Nanobody design against a GrpB family protein

The target was a GrpB family protein from Lecanorineae. The site engaged by the binder, a nanobody (VHH), consisted mainly of a stretch of helix and the loop leading from it into a strand.

Target sequence: MEIWIYEYQASWPSDFEAIKSELAFDLALGQATYLTIEHVGSTAVPGLIGKNVIDILIVIPSADFHAGVLTRFKEALMCGEKQGGYYYLGNGGVQGRWSFKLHPCEPGLARVERHVYVAAEGSMPHRNYLALRDTLRVEPGLRDEYGAVKLEASVGEYDNVMQYATKKNGIVRKILRKAGWSEEEVDEKEAQAVKDWPRGLEI

Starting nanobody: QVQLVETGGGLVQPGGSLRLSCTASGFTFSSYAMTWYRQAPGKQRELVAVINYDGSRTNYTDSVRGRFTISRDNTKNMVYLQMNSLKPEDTAVYYCNVNKANSWGQGTQVTVSS

The predicted pose of the binder on its target:
Amino acid sequence: MEIWIYEYQASWPSDFEAIKSELAFDLALGQATYLTIEHVGSTAVPGLIGKNVIDILIVIPSADFHAGVLTRFKEALMCGEKQGGYYYLGNGGVQGRWSFKLHPCEPGLARVERHVYVAAEGSMPHRNYLALRDTLRVEPGLRDEYGAVKLEASVGEYDNVMQYATKKNGIVRKILRKAGWSEEEVDEKEAQAVKDWPRGLEI
Amino acid sequence: QVQLVETGGGLVQPGGSLRLSCTASGFTFSSYAMTWYRQAPGKQRELVAVINYDGSRTNYTDSVRGRFTISRDNTKNMVYLQMNSLKPEDTAVYYCNVNKANSWGQGTQVTVSS
């Protein structure tokens, strides 16, 4: 399996801010409302290795997580004469999430790669993204352990998908427990993320 | 927490002008796009204009394009709507917004009447 892993890039915070500004304009123009636009994932953690992809979480009121509001987000973000050039991917294998990616660029037009997610306030995806980010920002040991798992996957050290998933779940459990999650909450999160297997790193 | 205070509305004759102001607080104003909406009696609130965080991009609903100008002053946390060549159909309560849930002000009434 081939995975492109980068050392933490000093440009990632400013890349996020630029993308956030683009999203805020497009969402306002499309009349899509939100609570926050968050930098999440590996690029949101200084010193953590990761893919060169800016992960973004748009948090909305839980009452708004339904098909009518989804249509509004699609209209605001998807390809068209006036909007940001995304396409909708459904939940992308994670329950409680709307996923958008950039439509492939035309030749000569390059944009920083990003994944844009939308989740309800207080949902498992929202809590998980923030717990991982916030804990890793202040726990260098856990950050480096998580980075080691990613690096091992990138060089093909794991024999199969299950071996990688076991190690990944192990470090994610440590991180979430440090964030104050109960074992029961972590078990529920793992059950909801079944479709992440086998995707992403090794998967 | 987000607070938005609209001012500058009033009664004006057709063809006249008004300038609306909005003072914003409770969020990092210079990081967000700002909008003006309006709501006529018995109608849904509709978008009027949008401006990006630094003022470099704007857009307008078709019925006001060329007559209204949105602008902002990030040093004062203010957004403005200059309304020229006003028509009776512009009569509405006008609201500024940052497109965050539960973040509406009281609005300011604009009445265009001969």

Residues are numbered sequentially along each chain, not by an antibody scheme. All structures and binding effects described here were computed, and only experiments could confirm them.

On the target, the helical stretch ran from Ser21 to Leu29 and the loop from Gln31 to Tyr34, followed by Leu35 in the strand, with Pro61 nearby in another loop. In the starting model, the nanobody's CDR2 lay along the helix, CDR1 met the helix and target Tyr34, and framework residues covered the turn into the loop. CDR3 ran along the loop to the strand. Each variant was compared with the parent sequence, meaning the best design up to that point.

Variant 1. T58Y, in CDR2, came out behind in the prediction. The binder's Thr58 had only grazed target Phe25, and with tyrosine there the nanobody could not be placed reliably. The larger ring may have disturbed neighbouring CDR2 residues, but the contacts did not establish a cause. The starting design remained the parent sequence.

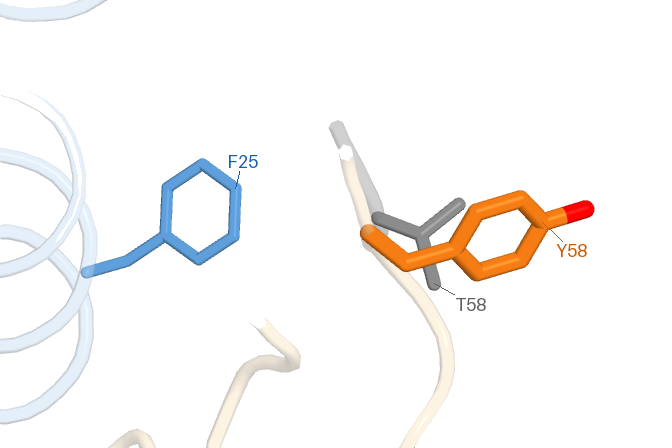
T58Y is shown beside target Phe25, with the old side chain in gray, the new one in orange and the target in blue. Only one of the repeated predictions is pictured each time, with dashes for its possible hydrogen bonds; the discussion ignores those that don't recur across predictions.

Variant 2. Y32D, in CDR1, had a large positive predicted effect and was carried forward. The binder's Tyr32 had rested against target Lys20 and Tyr34, whereas aspartate only brushed Tyr34. A hydrogen bond from binder Lys100 to the backbone of target Leu35 also disappeared, so direct contacts did not explain the gain. Removing a bulky ring may have eased the fit, or a negative charge may have suited the surroundings of Lys20, although no salt bridge was seen.

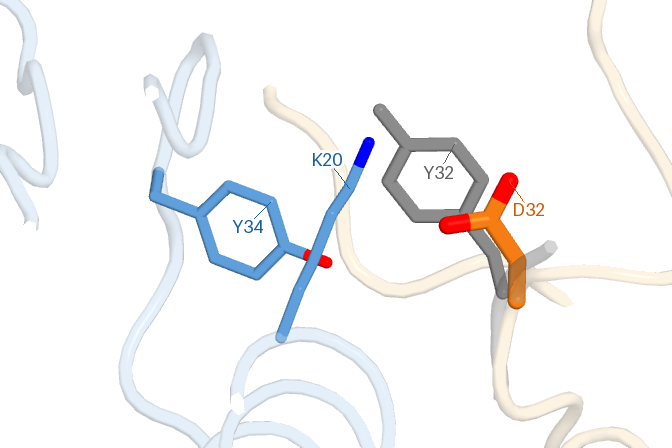
Y32D is shown with target Lys20 and Tyr34.

Variant 3. S31Y, also in CDR1, gave a poorer predicted binder and was dropped. The serine had been in marginal contact with target Ser21, and the tyrosine found no consistent partner. The ring apparently added bulk at the rim of the interface without anything to bury itself against.

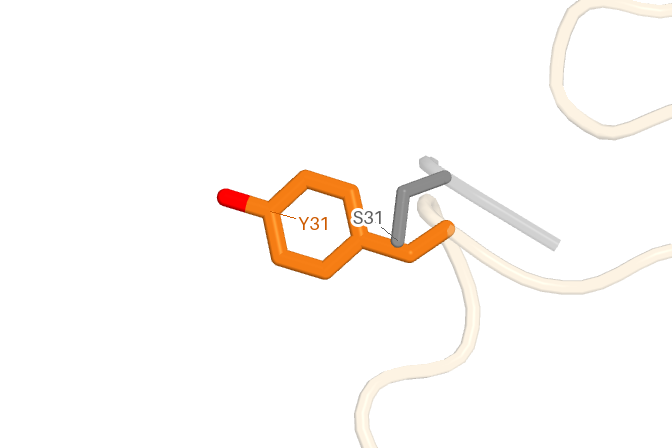
S31Y is shown alone, with no target residue close enough to be drawn.

Variant 4. For V50F/R57L, both in CDR2, the predicted effect was negative. Binder Val50 had sat against target Phe25 and Leu29, while Arg57 lay on Phe25 and formed a salt bridge with target Asp26. The new phenylalanine met target Ala24, Phe25 and Ala28, but the leucine only skimmed Ser21. The nanobody shifted, gaining framework hydrogen bonds to target Ala28 and Gln31 while its Ala33, Asn52 and Tyr53 lost contacts with the helix. Either the added bulk or the lost charge pair could have been responsible, and neither mutation was kept.

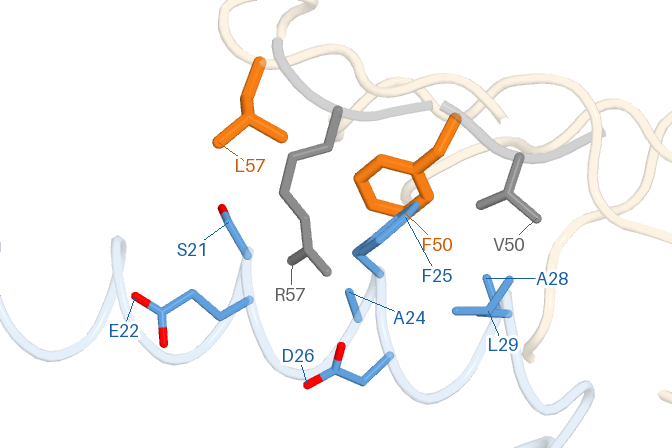
V50F/R57L is shown along the target helix, including Ser21, Ala24, Phe25, Asp26, Ala28 and Leu29.

Variant 5. N99W, in CDR3, fell far behind the parent sequence in the prediction. Binder Asn99 had nestled against target Ala28 and hydrogen-bonded to the backbone of Leu27 and Ala32. With tryptophan, no dependable arrangement of the complex emerged. The indole was probably too large for this corner and unable to reproduce the amide's bonds.

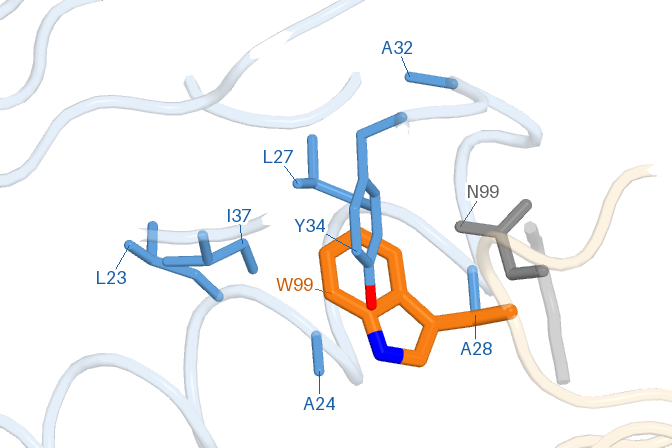
N99W is laid onto the parent's pose, among target residues including Leu27, Ala28, Ala32 and Tyr34.

Variant 6. N99A produced a much poorer predicted binder. Alanine touched target Ala28 and Tyr34, but its methyl group could not hydrogen-bond to the backbone of Leu27 or Ala32. That a small residue also fared badly suggested that the polar bonds mattered, beyond simply fitting the space. The binder kept Asn99.

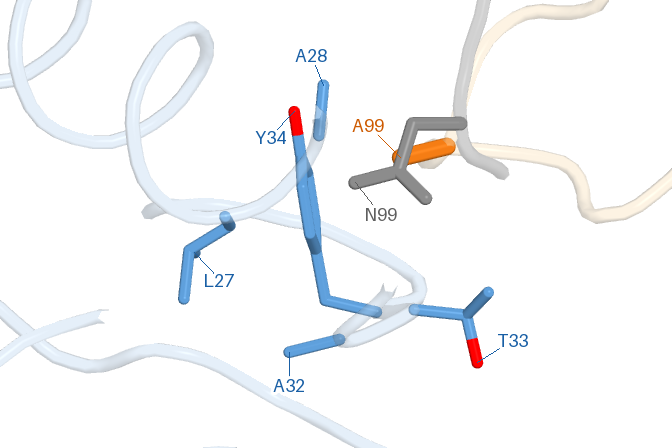
N99A is shown with target Leu27, Ala28, Ala32, Thr33 and Tyr34.

Variant 7. A101P, in CDR3, came out ahead in the prediction and joined Y32D in the parent sequence. The alanine had made only glancing contact with target Thr33, Tyr34, Leu35 and Pro61. Proline settled against Leu35 and Pro61, and binder Lys100 regained its hydrogen bond to the Leu35 backbone. The ring plausibly matched this nonpolar patch while stiffening CDR3 in a useful shape.

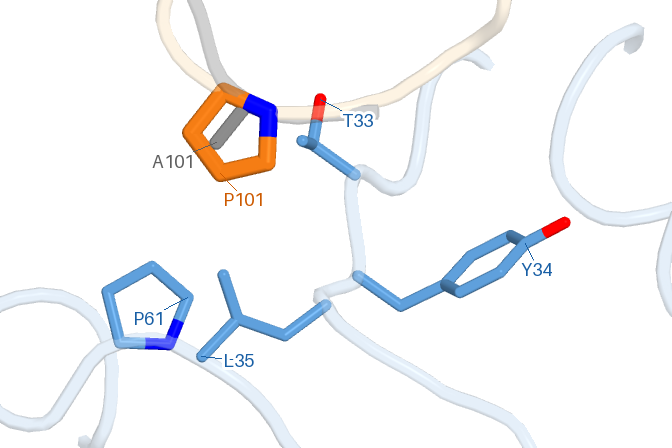
A101P is shown with target Thr33, Tyr34, Leu35 and Pro61.

Variant 8. N59H, in CDR2, left the prediction essentially unchanged and was not adopted. Histidine leaned on target Leu29 just as asparagine had, so the ring appeared to be tolerated without adding an interaction.

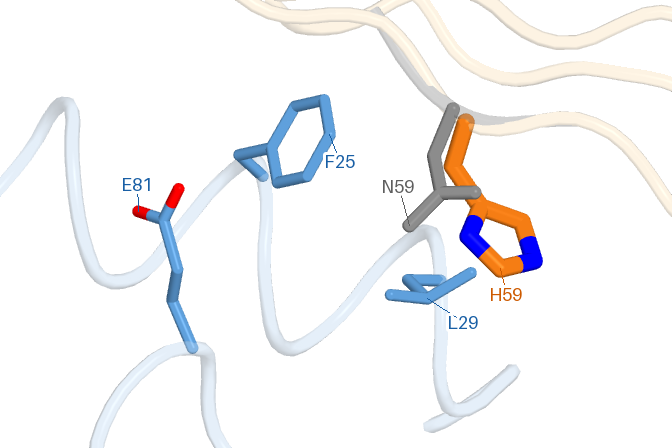
N59H is shown with target Phe25, Leu29 and Glu81.

Variant 9. The predicted effect of R57K/N99G, spanning CDR2 and CDR3, was strongly negative, and the pair was discarded. In the parent, binder Arg57 had engaged target Phe25 and Asp26, while Asn99 fitted against target Ala28, Thr33 and Tyr34 and bonded to the Ala32 backbone. The variant had no trustworthy pose. Lysine preserved the charge whereas glycine removed the side chain, so earlier results made position 99 the likelier cause, although the two were not separated.

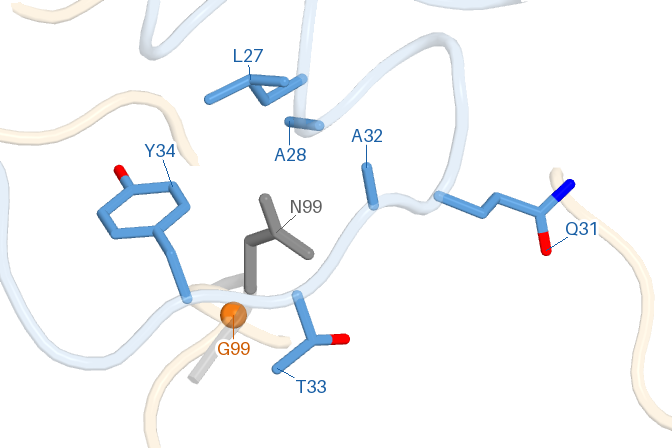
N99G is laid onto the parent's pose, near target Leu27, Ala28 and Gln31 to Tyr34.

Variant 10. R57T/K100L, again in CDR2 and CDR3, came out far behind in the prediction and was not kept. Threonine could not replace the salt bridge from binder Arg57 to target Asp26, nor could a leucine side chain supply the hydrogen bond from Lys100 to the target's Leu35 backbone. The complex could not be modelled with confidence, and each mutation's share of the loss remained unknown.

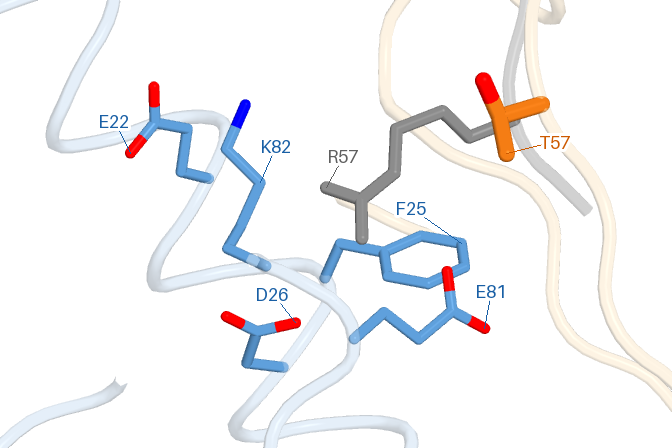
R57T is laid onto the parent's pose, near target Glu22, Phe25, Asp26, Glu81 and Lys82.

Variant 11. K100S/P101A, in CDR3, made a far poorer predicted binder, so the parent sequence stood. Serine lacked the lysine's bond to target Leu35 and only grazed Tyr34. The restored alanine touched target Pro61 and formed a main-chain hydrogen bond with Tyr34, but no longer lay against Leu35. A new contact between binder Leu47 and target Gln31 did not compensate. Both mutations loosened the hold on Leu35, which may explain the result.

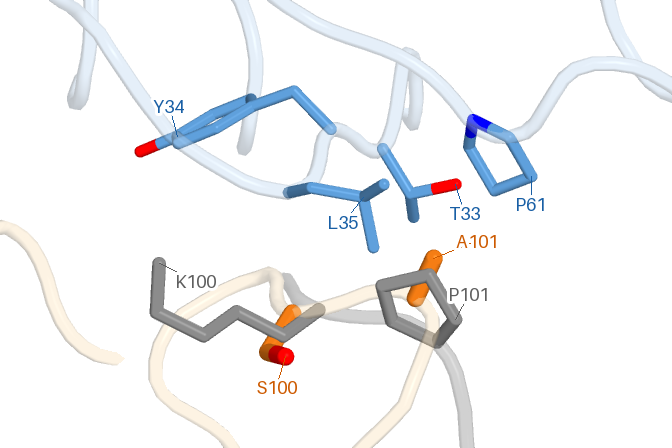
K100S/P101A is shown with target Thr33, Tyr34, Leu35 and Pro61.

Variant 12. With Y53H/N59H, in CDR2, the predicted effect was positive, and both mutations entered the parent sequence. Binder His53 kept the tyrosine's contact with target Ser21 and added a hydrogen bond to it, while His59 now reached target Phe25 as well as Leu29. Since N59H alone had been neutral, the gain probably came from His53, by itself or together with His59. A compact imidazole, able to donate or accept a hydrogen bond, is a reasonable partner for serine.

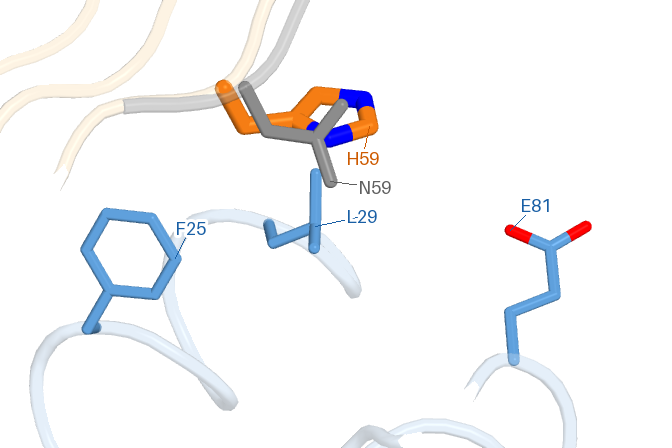
N59H is shown in the double mutant, with target Phe25, Leu29 and Glu81.

Variant 13. H59N/K100Y, in CDR2 and CDR3, trailed the parent by a wide margin in the prediction and was set aside. Binder Asn59 stayed on target Leu29 but exchanged the Phe25 contact for a hydrogen bond to Glu81. Binder Tyr100 spread over target Tyr34, Leu35 and Thr36 without the lysine's backbone bond. Next to it, Asn99 lost its contact with target Ala28 and its bonds to the Leu27 and Tyr34 backbone. The ring may have displaced CDR3, though its effect was not isolated.

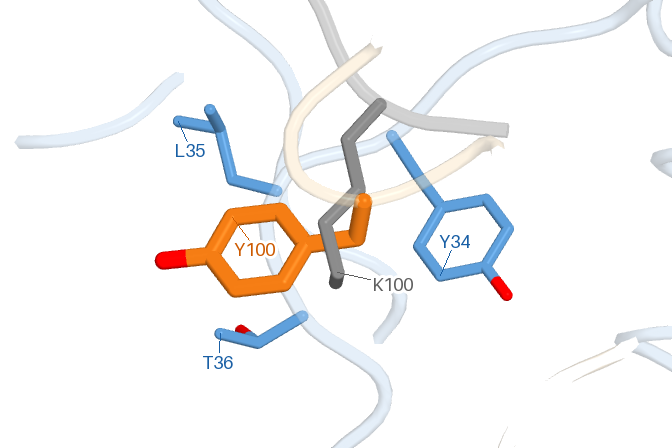
K100Y is shown with target Tyr34, Leu35 and Thr36.

Variant 14. N99I had a large negative predicted effect and was rejected. Isoleucine fitted against target Ala28 and Gln31 through Tyr34, and kept the main-chain bond with Tyr34. However, the asparagine's bonds to the Leu27 and Ala32 backbone were gone, and binder Leu47 came away from target Leu29. Nonpolar contact seemed a poor substitute for satisfying those backbone groups.

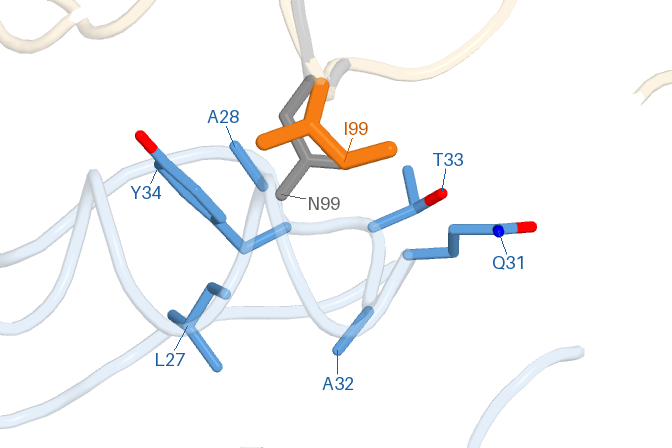
N99I is shown with target Leu27, Ala28 and Gln31 to Tyr34.

Variant 15. D32L, in CDR1, came out behind in the prediction, and the binder retained Asp32. Both side chains barely reached target Tyr34, but with leucine, binder Asn99 no longer rested against that residue. Together with the earlier tyrosine result, this suggested a preference for a small or acidic residue over a larger, more hydrophobic one.

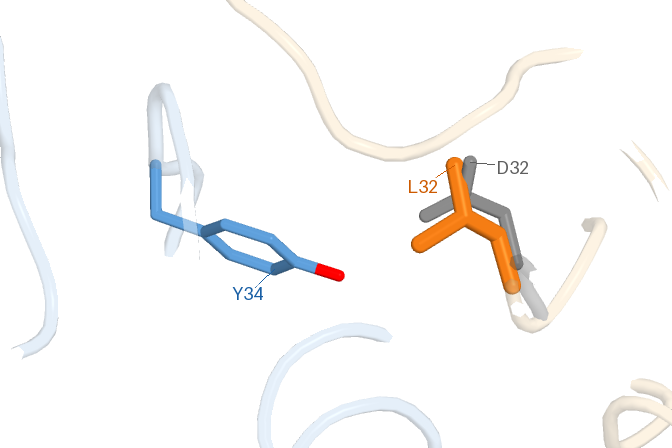
D32L is shown beside target Tyr34.

Variant 16. K100D, in CDR3, yielded a much poorer predicted binder and was dropped. Aspartate lost the bond to the target's Leu35 backbone and merely brushed Tyr34. Binder Pro101 also parted from target Leu35, His59 left target Phe25, and Asn99 lost its bond to target Leu27, although Leu47 gained contact with target Gln31. A short carboxylate cannot donate a hydrogen bond to a backbone carbonyl as lysine can, and the reversed charge may also have unsettled the loop.

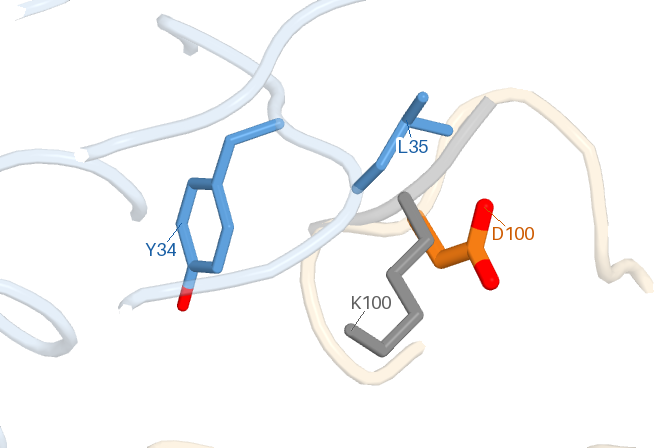
K100D is shown with target Tyr34 and Leu35.

Variant 17. I51V, in CDR2, finished about level with the parent in the prediction and was not taken up. Isoleucine and valine each made only faint contact with target Phe25, so shortening the side chain probably mattered little to the interface.

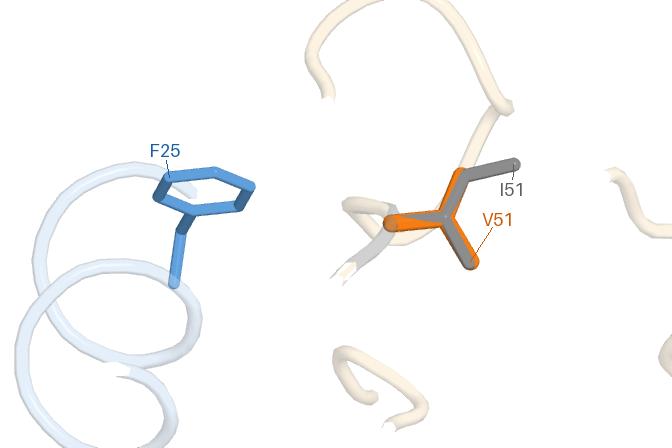
I51V is shown beside target Phe25.

The best design overall was variant 12, carrying Y32D/Y53H/N59H/A101P. It was a far better predicted binder than the starting nanobody, and its interface was modelled with confidence.

Final nanobody: QVQLVETGGGLVQPGGSLRLSCTASGFTFSSDAMTWYRQAPGKQRELVAVINHDGSRTHYTDSVRGRFTISRDNTKNMVYLQMNSLKPEDTAVYYCNVNKPNSWGQGTQVTVSS

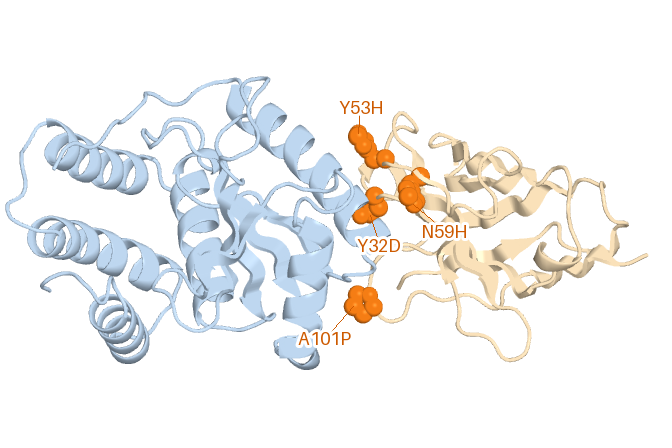
The whole final complex is shown with the target in pale blue, the binder in pale orange and the side chains that differ from the start as orange spheres.

Against this target, the predictions most clearly favored a CDR3 that hydrogen-bonds to the target's backbone. Binder Asn99 supplied a small amide where the helix turns into the loop, Lys100 a long donor reaching target Leu35, and Pro101 a rigid nonpolar surface against Leu35 and Pro61. Every variant replacing Asn99 or Lys100 fell far behind, although Y32D showed that a design could advance without the lysine's bond.

Along the helix, the favored binder covered target Phe25 and Leu29 with Leu47, Val50, Asn52 and His59, paired Arg57 with target Asp26, and offered His53 to target Ser21. The case for Val50 and Arg57 was less direct, since neither was changed alone. At binder position 32, aspartate was preferred to tyrosine or leucine. The predictions argued against tyrosine at the peripheral positions 31 and 58, an acidic residue at 100, and trading the hydrogen bonds of Asn99 for hydrophobic contact.